The target, a helix-turn-helix domain-containing protein from Enterobacteriaceae: MRDLDPVLITRADIQNMLGGISRTTFYRMRQRWKREGTPFPEPVNDIMPPKGGTLYRHKEVMAFFKAKGYL

The starting minibinder, 91 residues: SLYIYELILKGLKQLREEVKGDSITAEYIQDLIDDVEEKKESGESVEIALAALDKEVSEFAKFDDPVFKKAKKSLANLVKKAKEEVKEENQ

Predicted complex (target, then binder):
Amino acid sequence: MRDLDPVLITRADIQNMLGGISRTTFYRMRQRWKREGTPFPEPVNDIMPPKGGTLYRHKEVMAFFKAKGYL
Amino acid sequence: SLYIYELILKGLKQLREEVKGDSITAEYIQDLIDDVEEKKESGESVEIALAALDKEVSEFAKFDDPVFKKAKKSLANLVKKAKEEVKEENQ
């Protein structure tokens, strides 16, 4: 079975992509990125979030990580 | 009790509104709301939800941002108030 990449991903998905960081660490990283002038992408606010937290656009998150040199 | 759960949720939603000018802080508060709602729907005791929120208060000590420090203070006050309600309910 082959799955397409998800269009939207949760905060929990992002935590796993970053090596299983804690929720607190994720929000502290977002504070840091904001202070650096490169804020993390904005969430999707027109869909009820599933379990795992707020939804984000997968392509925007990946582009952000690529720009940071994590990819 | 469900009454105390609703008191907690009302307080968290009010805090979310107070900090909604900072999207990062507002998202974190929304996570706490979702956690509490899940515990309420699963039938867990309100004492377990309060213990989890106590842990979150201590985690806020890791944030430097003034909005997060204000949120920590408000959350700590909410937890204290909710614990007093539990104590009165048990008397």

The site is mostly helical and very basic, with target Arg11, Arg23, Arg28, Arg30 and Lys34 around target Tyr27. The binder meets it with carboxylates, mainly on helices 2 and 3, and with hydrophobic Ile24, Tyr28, Phe63 and Phe68. All structures and effects here come from comparing computed models, not from measurement.

### Variant 1

Think of Asp22Pro + Asp31Tyr as a large downgrade to predicted binding. No reliable pose emerges. Asp22 had paired with target Lys34, while Asp31 paired with target Arg11 and hydrogen-bonded to target Tyr27. Neither replacement is charged, so lost salt bridges are a plausible cause.

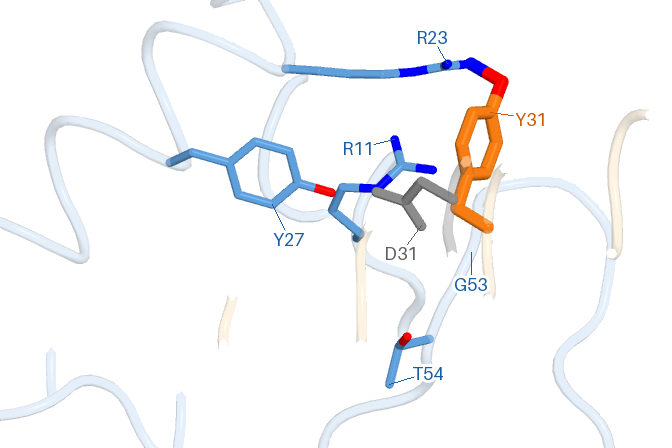
Asp31Tyr (old side chain gray, new orange) with target Arg11, Arg23 and Tyr27 (blue). The close-ups each come from a single predicted structure, whose polar contacts are dashed; the text goes by what most predictions agree on, which may be fewer bonds.

### Variant 2

Asp35Gly + Glu59Arg is a large loss for modelled binding, leaving no trustworthy pose. Glycine gives up a salt bridge to target Arg23 and may loosen helix 2. Arginine replaces a hydrogen-bond partner of target Thr24, bringing positive charge toward an already positive surface.

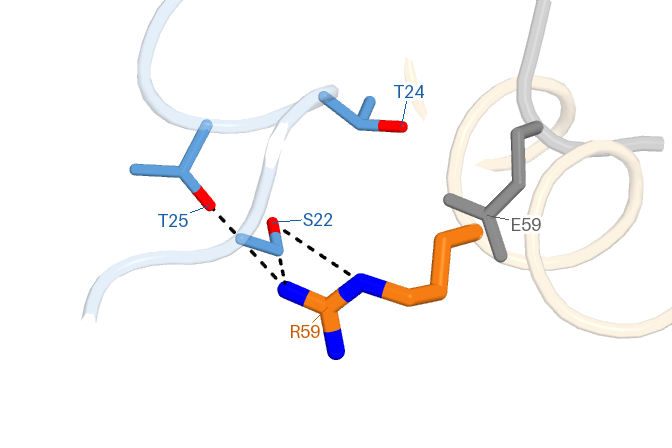
Glu59Arg with target Ser22, Thr24 and Thr25.

### Variant 3

The binder next receives Ser23Pro + Glu38Gln. The predicted outcome is an improvement, and both carry forward. Pro23 makes no lasting contact, though proline often suits the start of a helix. Gln38 grazes target Pro50 as well as Lys51. The gain may be indirect: binder Asp31 loses some packing but hydrogen-bonds to target Thr54, while binder Phe60 and Asp65 settle against target Thr24 and Arg28, respectively.

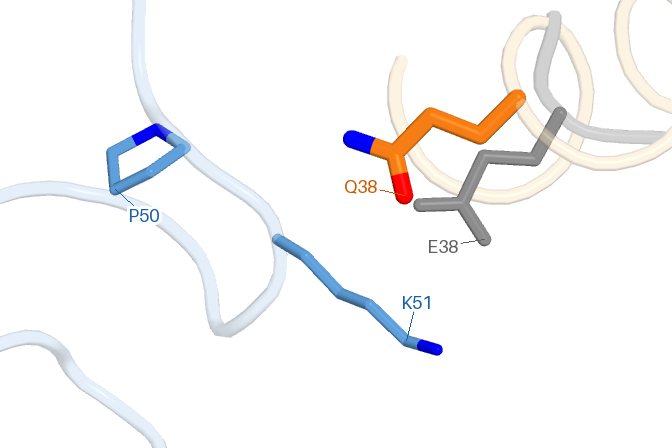
Glu38Gln with target Pro50 and Lys51.

### Variant 4

Here's my read on Glu27Asp + Lys40Ala + Pro66Glu: a gain in predicted affinity, making this the best design so far. The shorter Asp27 keeps the salt bridge to target Arg30, and trades a hydrogen bond to target Tyr56 for contact with target Pro43 and a backbone hydrogen bond to target Tyr27. That suggests a snugger fit, although the other two mutations, both off the interface, may contribute.

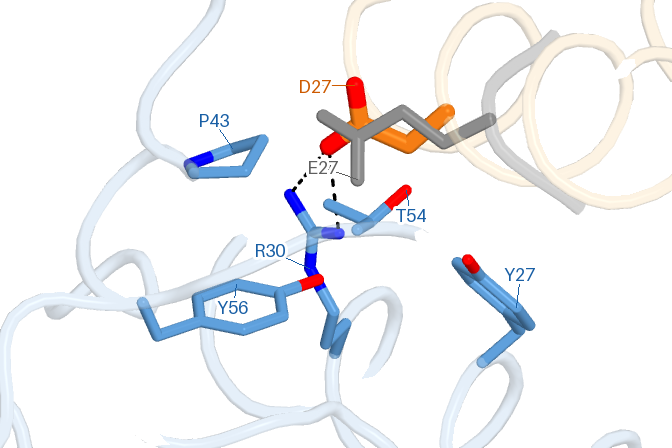
Glu27Asp with target Tyr27, Arg30, Pro43 and Tyr56.

### Variant 5

Note: Ser74Phe + Lys81Glu is expected to weaken the complex greatly. Neither helix 4 position holds the target before or after. Binder Asp27 and Lys62 lose some interactions, but the contacts don't explain why.

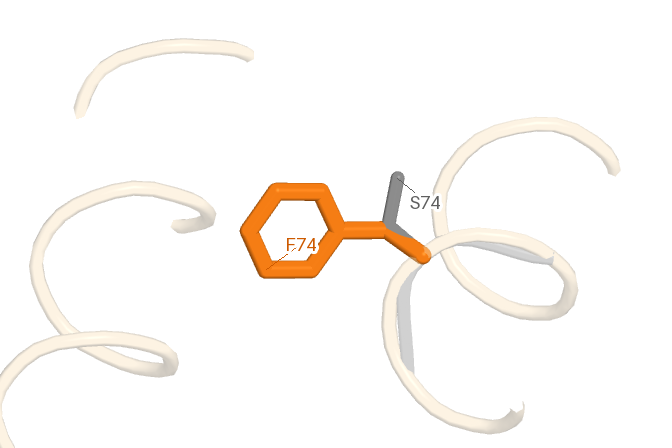
Ser74Phe, with the old binder laid onto the new pose and no target residue nearby.

### Variant 6

Think of Glu59Gly + Lys62Glu as a downgrade to computed binding. In helix 3, Glu59 had hydrogen-bonded to target Thr24, while Lys62 lay against that threonine and made a backbone hydrogen bond to target Arg28. Their replacements only skim the target, so an added acid is apparently no substitute for specific contacts.

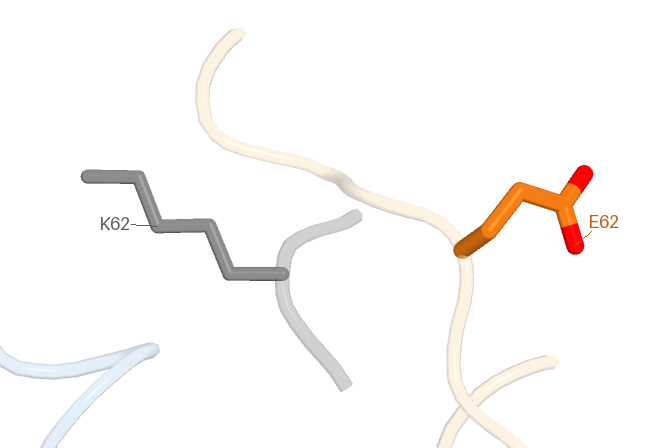
Lys62Glu, with the old binder laid onto the new pose and no target residue in range.

### Variant 7

Asp31Leu + Asp34Ser is a large predicted loss, with no dependable pose. Asp34 only brushed target Gly53 and Thr54, so I suspect position 31. Leucine is similar to aspartate in shape but can neither pair with target Arg11 nor hydrogen-bond to target Tyr27.

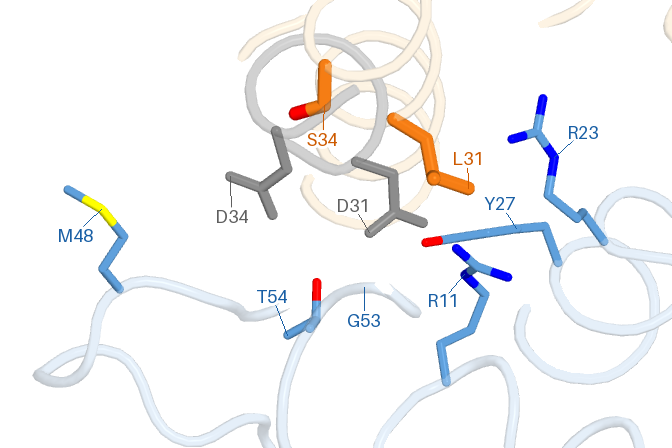
Asp31Leu + Asp34Ser with target Arg11, Tyr27, Gly53 and Thr54.

### Variant 8

The change here is Asp31Tyr + Phe63Gln. Modelled binding declines steeply, and the pose is uncertain. Besides removing the carboxylate at 31, this puts a polar amide in place of a loop ring that rested on target Thr24, Tyr27, Arg28 and Gln31. Either could be costly.

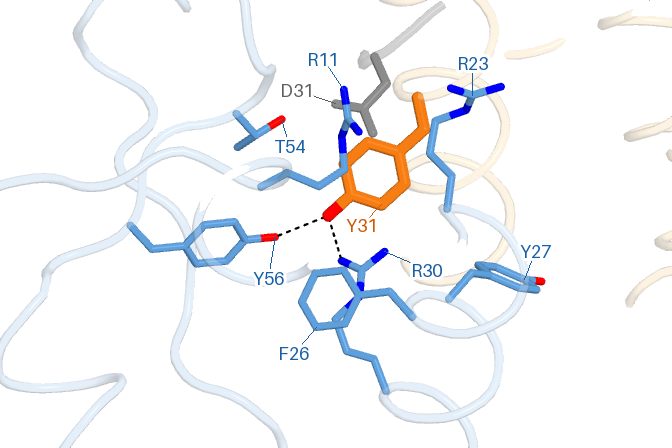
Asp31Tyr with target Arg11, Arg23, Tyr27 and Arg30.

### Variant 9

My read on Tyr28Met + Asp65Val: a large loss in predicted affinity. Tyr28 lay against target Arg23 and Tyr27, and methionine keeps only the latter, perhaps because a flat ring suits arginine better. Valine at 65 also forfeits the hydrogen bond to target Gln31.

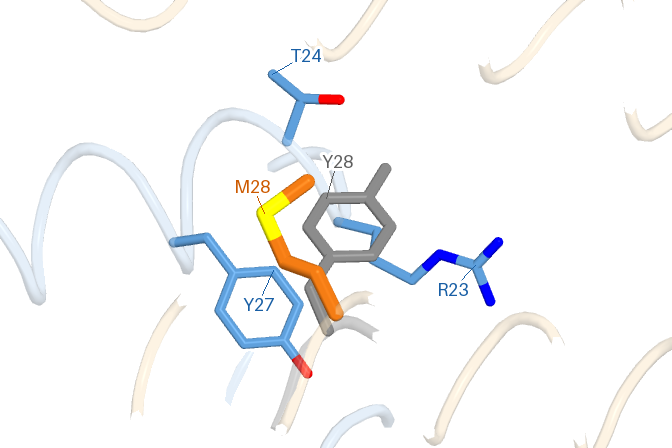
Tyr28Met with target Arg23, Thr24 and Tyr27.

### Variant 10

Note that Leu9Ile + Asp65Ser + Phe68Ala is expected to weaken the complex sharply. Target Gln31 loses both its hydrogen bond from binder Asp65 and its packing against binder Phe68. The smaller replacements just graze target Tyr27, probably leaving this patch underfilled. Binder position 9 stays off the interface.

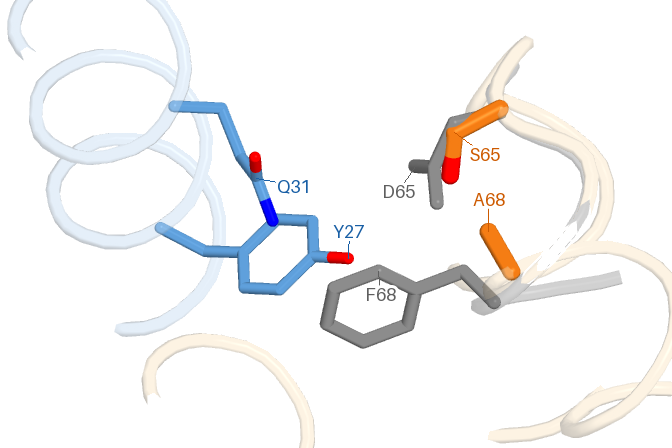
Asp65Ser + Phe68Ala with target Tyr27 and Gln31.

### Variant 11

Think of Ile24Val + Asp31Ser as a major downgrade to predicted binding. The smaller valine no longer reaches target Lys34. Serine hydrogen-bonds to target Arg23, but the salt bridge to target Arg11 is gone and the pose shifts. Polarity alone may not be enough at 31.

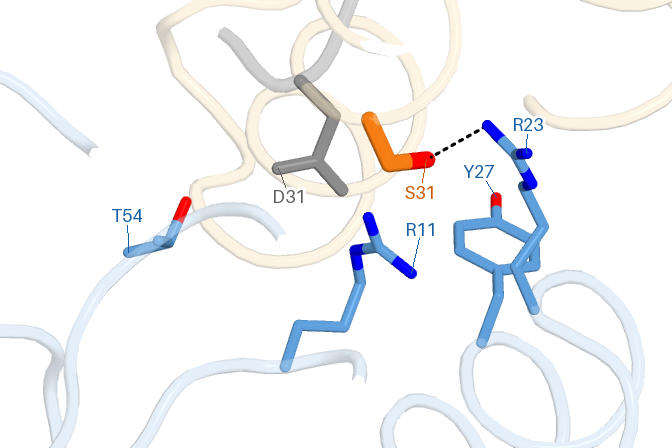
Asp31Ser with target Arg11, Arg23, Tyr27 and Thr54.

### Variant 12

Asp27Glu + Val46Ile + Phe63Met is a heavy loss for computed binding. Glu27 regains target Tyr56 but gives up target Pro43 and the backbone hydrogen bond. Met63 holds only target Thr24, suggesting that a flexible chain cannot cover what the ring did, and neighbouring binder Lys62 and Asp65 lose contacts too. Position 46 has no lasting target contact.

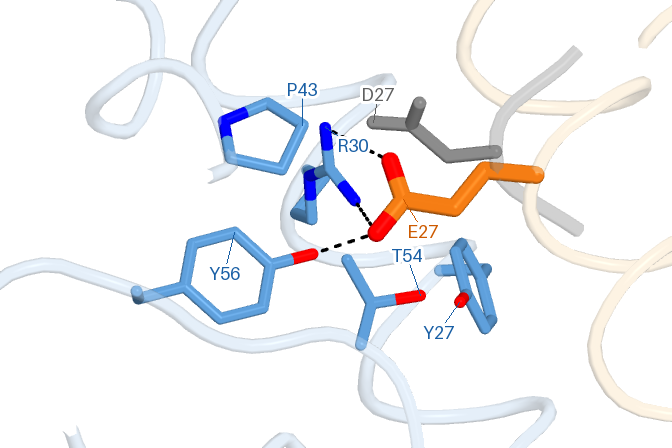
Asp27Glu with target Tyr27, Arg30, Pro43 and Tyr56.

### Variant 13

The binder now gets Tyr28Asp + Gln38Val. The predicted outcome is a severe decline, without a credible pose. Gln38 has no persistent contact in the best design so far, so the likelier cause is losing the ring against target Arg23 and Tyr27.

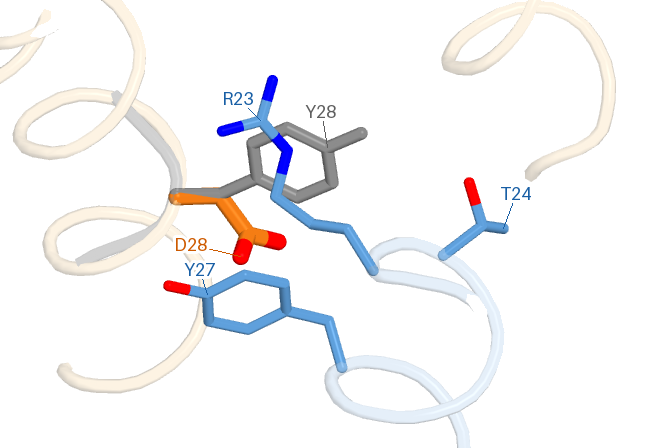
Tyr28Asp, laid onto the earlier design's pose, with target Arg23, Thr24 and Tyr27.

### Variant 14

Here's my read on Phe63Leu + Asp65Leu: a large drop in modelled affinity. Leu63 hardly reaches target Arg28 and Gln31. Leu65 touches that glutamine without the former hydrogen bond, and binder Phe68 loses it. The loop seems to need shape as well as hydrophobicity.

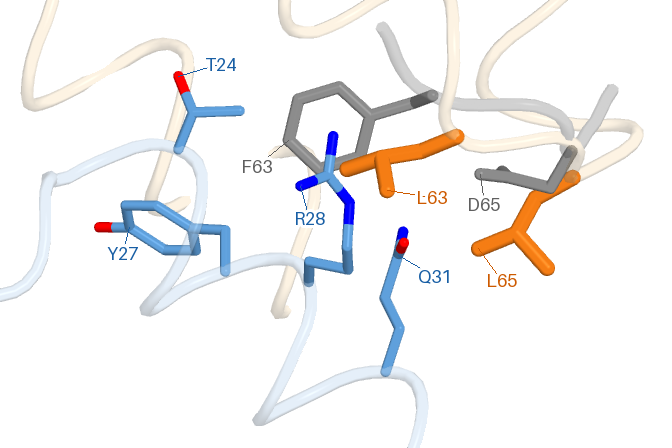
Phe63Leu + Asp65Leu with target Thr24, Tyr27, Arg28 and Gln31.

### Variant 15

Note: Asp34Gly + Lys73Glu is expected to strengthen the complex, and both are kept. Neither new residue holds the target, but removing Asp34, which skimmed target Gly53 and Thr54, may let helix 2 approach that loop. Binder Gln30 now meets target Thr54, and binder Gln38 meets target Lys51. Binder Asp31 trades packing against target Arg23 and Tyr27 for a hydrogen bond to the backbone of target Thr54.

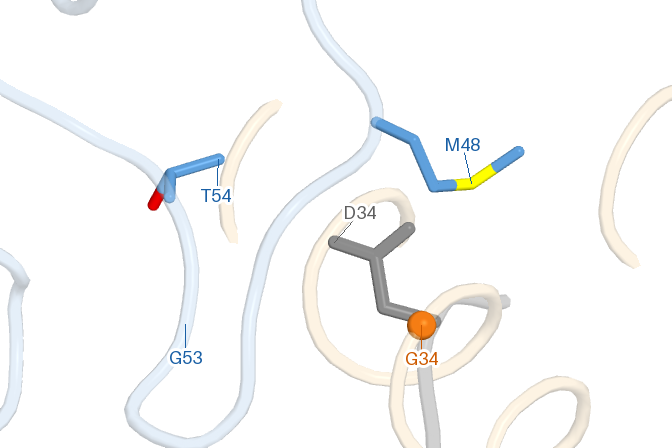
Asp34Gly with target Met48, Gly53 and Thr54.

### Variant 16

Think of Val36Ala + Ser42Lys + Lys72Arg as roughly neutral for predicted binding, and it is not carried forward. Positions 36 and 72 stay off the interface. Lys42 comes near target Lys51, a like-charge pairing that appears tolerable here.

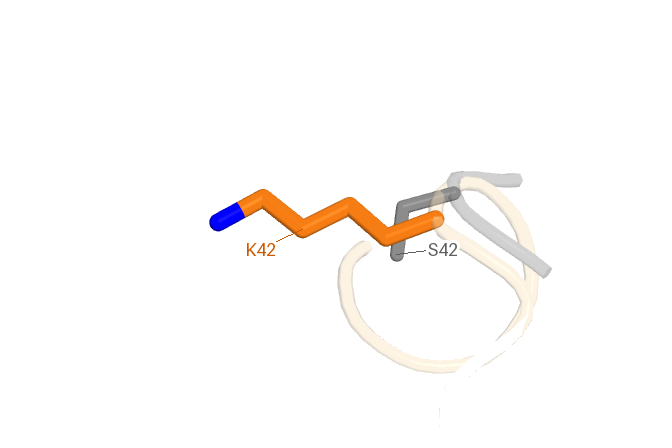
Ser42Lys, with no target residue close enough to draw.

### Variant 17

Glu56Lys + Phe63Asp is a large loss for predicted binding. Lys56 turns a salt bridge with target Arg23 into likely repulsion. Asp63 does pair with target Arg28, but gives up the ring's broad packing.

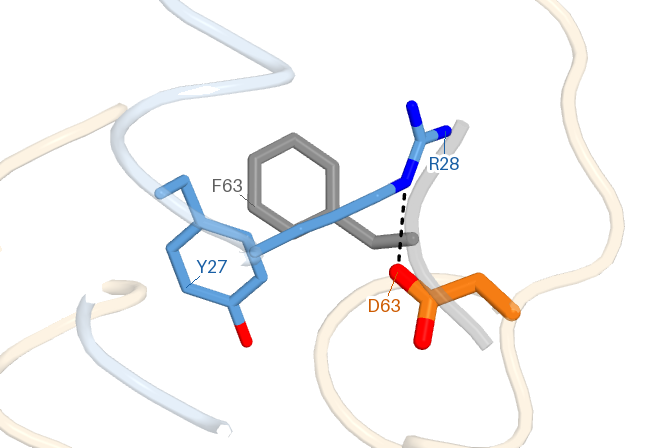
Phe63Asp with target Tyr27 and Arg28, the old binder laid onto the new pose.

### What the target wants

The best design overall is variant 15, predicted to bind far better than the start: SLYIYELILKGLKQLREEVKGDPITADYIQDLIGDVEQKAESGESVEIALAALDKEVSEFAKFDDEVFKKAKESLANLVKKAKEEVKEENQ

It carries Ser23Pro + Glu27Asp + Asp34Gly + Glu38Gln + Lys40Ala + Pro66Glu + Lys73Glu.

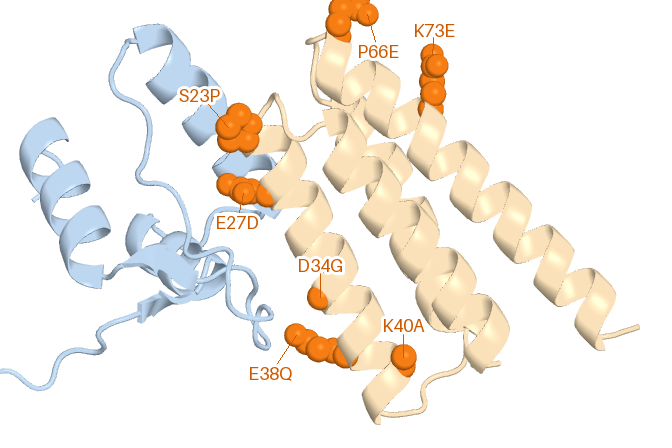
The final complex, target pale blue and binder pale orange, with side chains that differ from the start as orange spheres.

Since mutations always came in groups, single-position preferences are inferences. The predictions favor acids placed against the target's arginines: binder Asp31 for Arg11, binder Asp27 for Arg30, and binder Asp35 and Glu56 for Arg23. Around target Tyr27, they favor the binder's bulky Ile24 and aromatic Tyr28 and Phe63. Binder Glu59 and Asp65 supply hydrogen bonds to target Thr24 and Gln31, and glycine at binder position 34 appears to leave room for the target's loop.

The models disfavor variants that remove the carboxylate at 31, put positive charge at 56 or 59, or exchange the rings at 28 and 63 for aliphatic or polar side chains. Even against this basic site, an acid looks like a poor trade for a well-seated aromatic ring.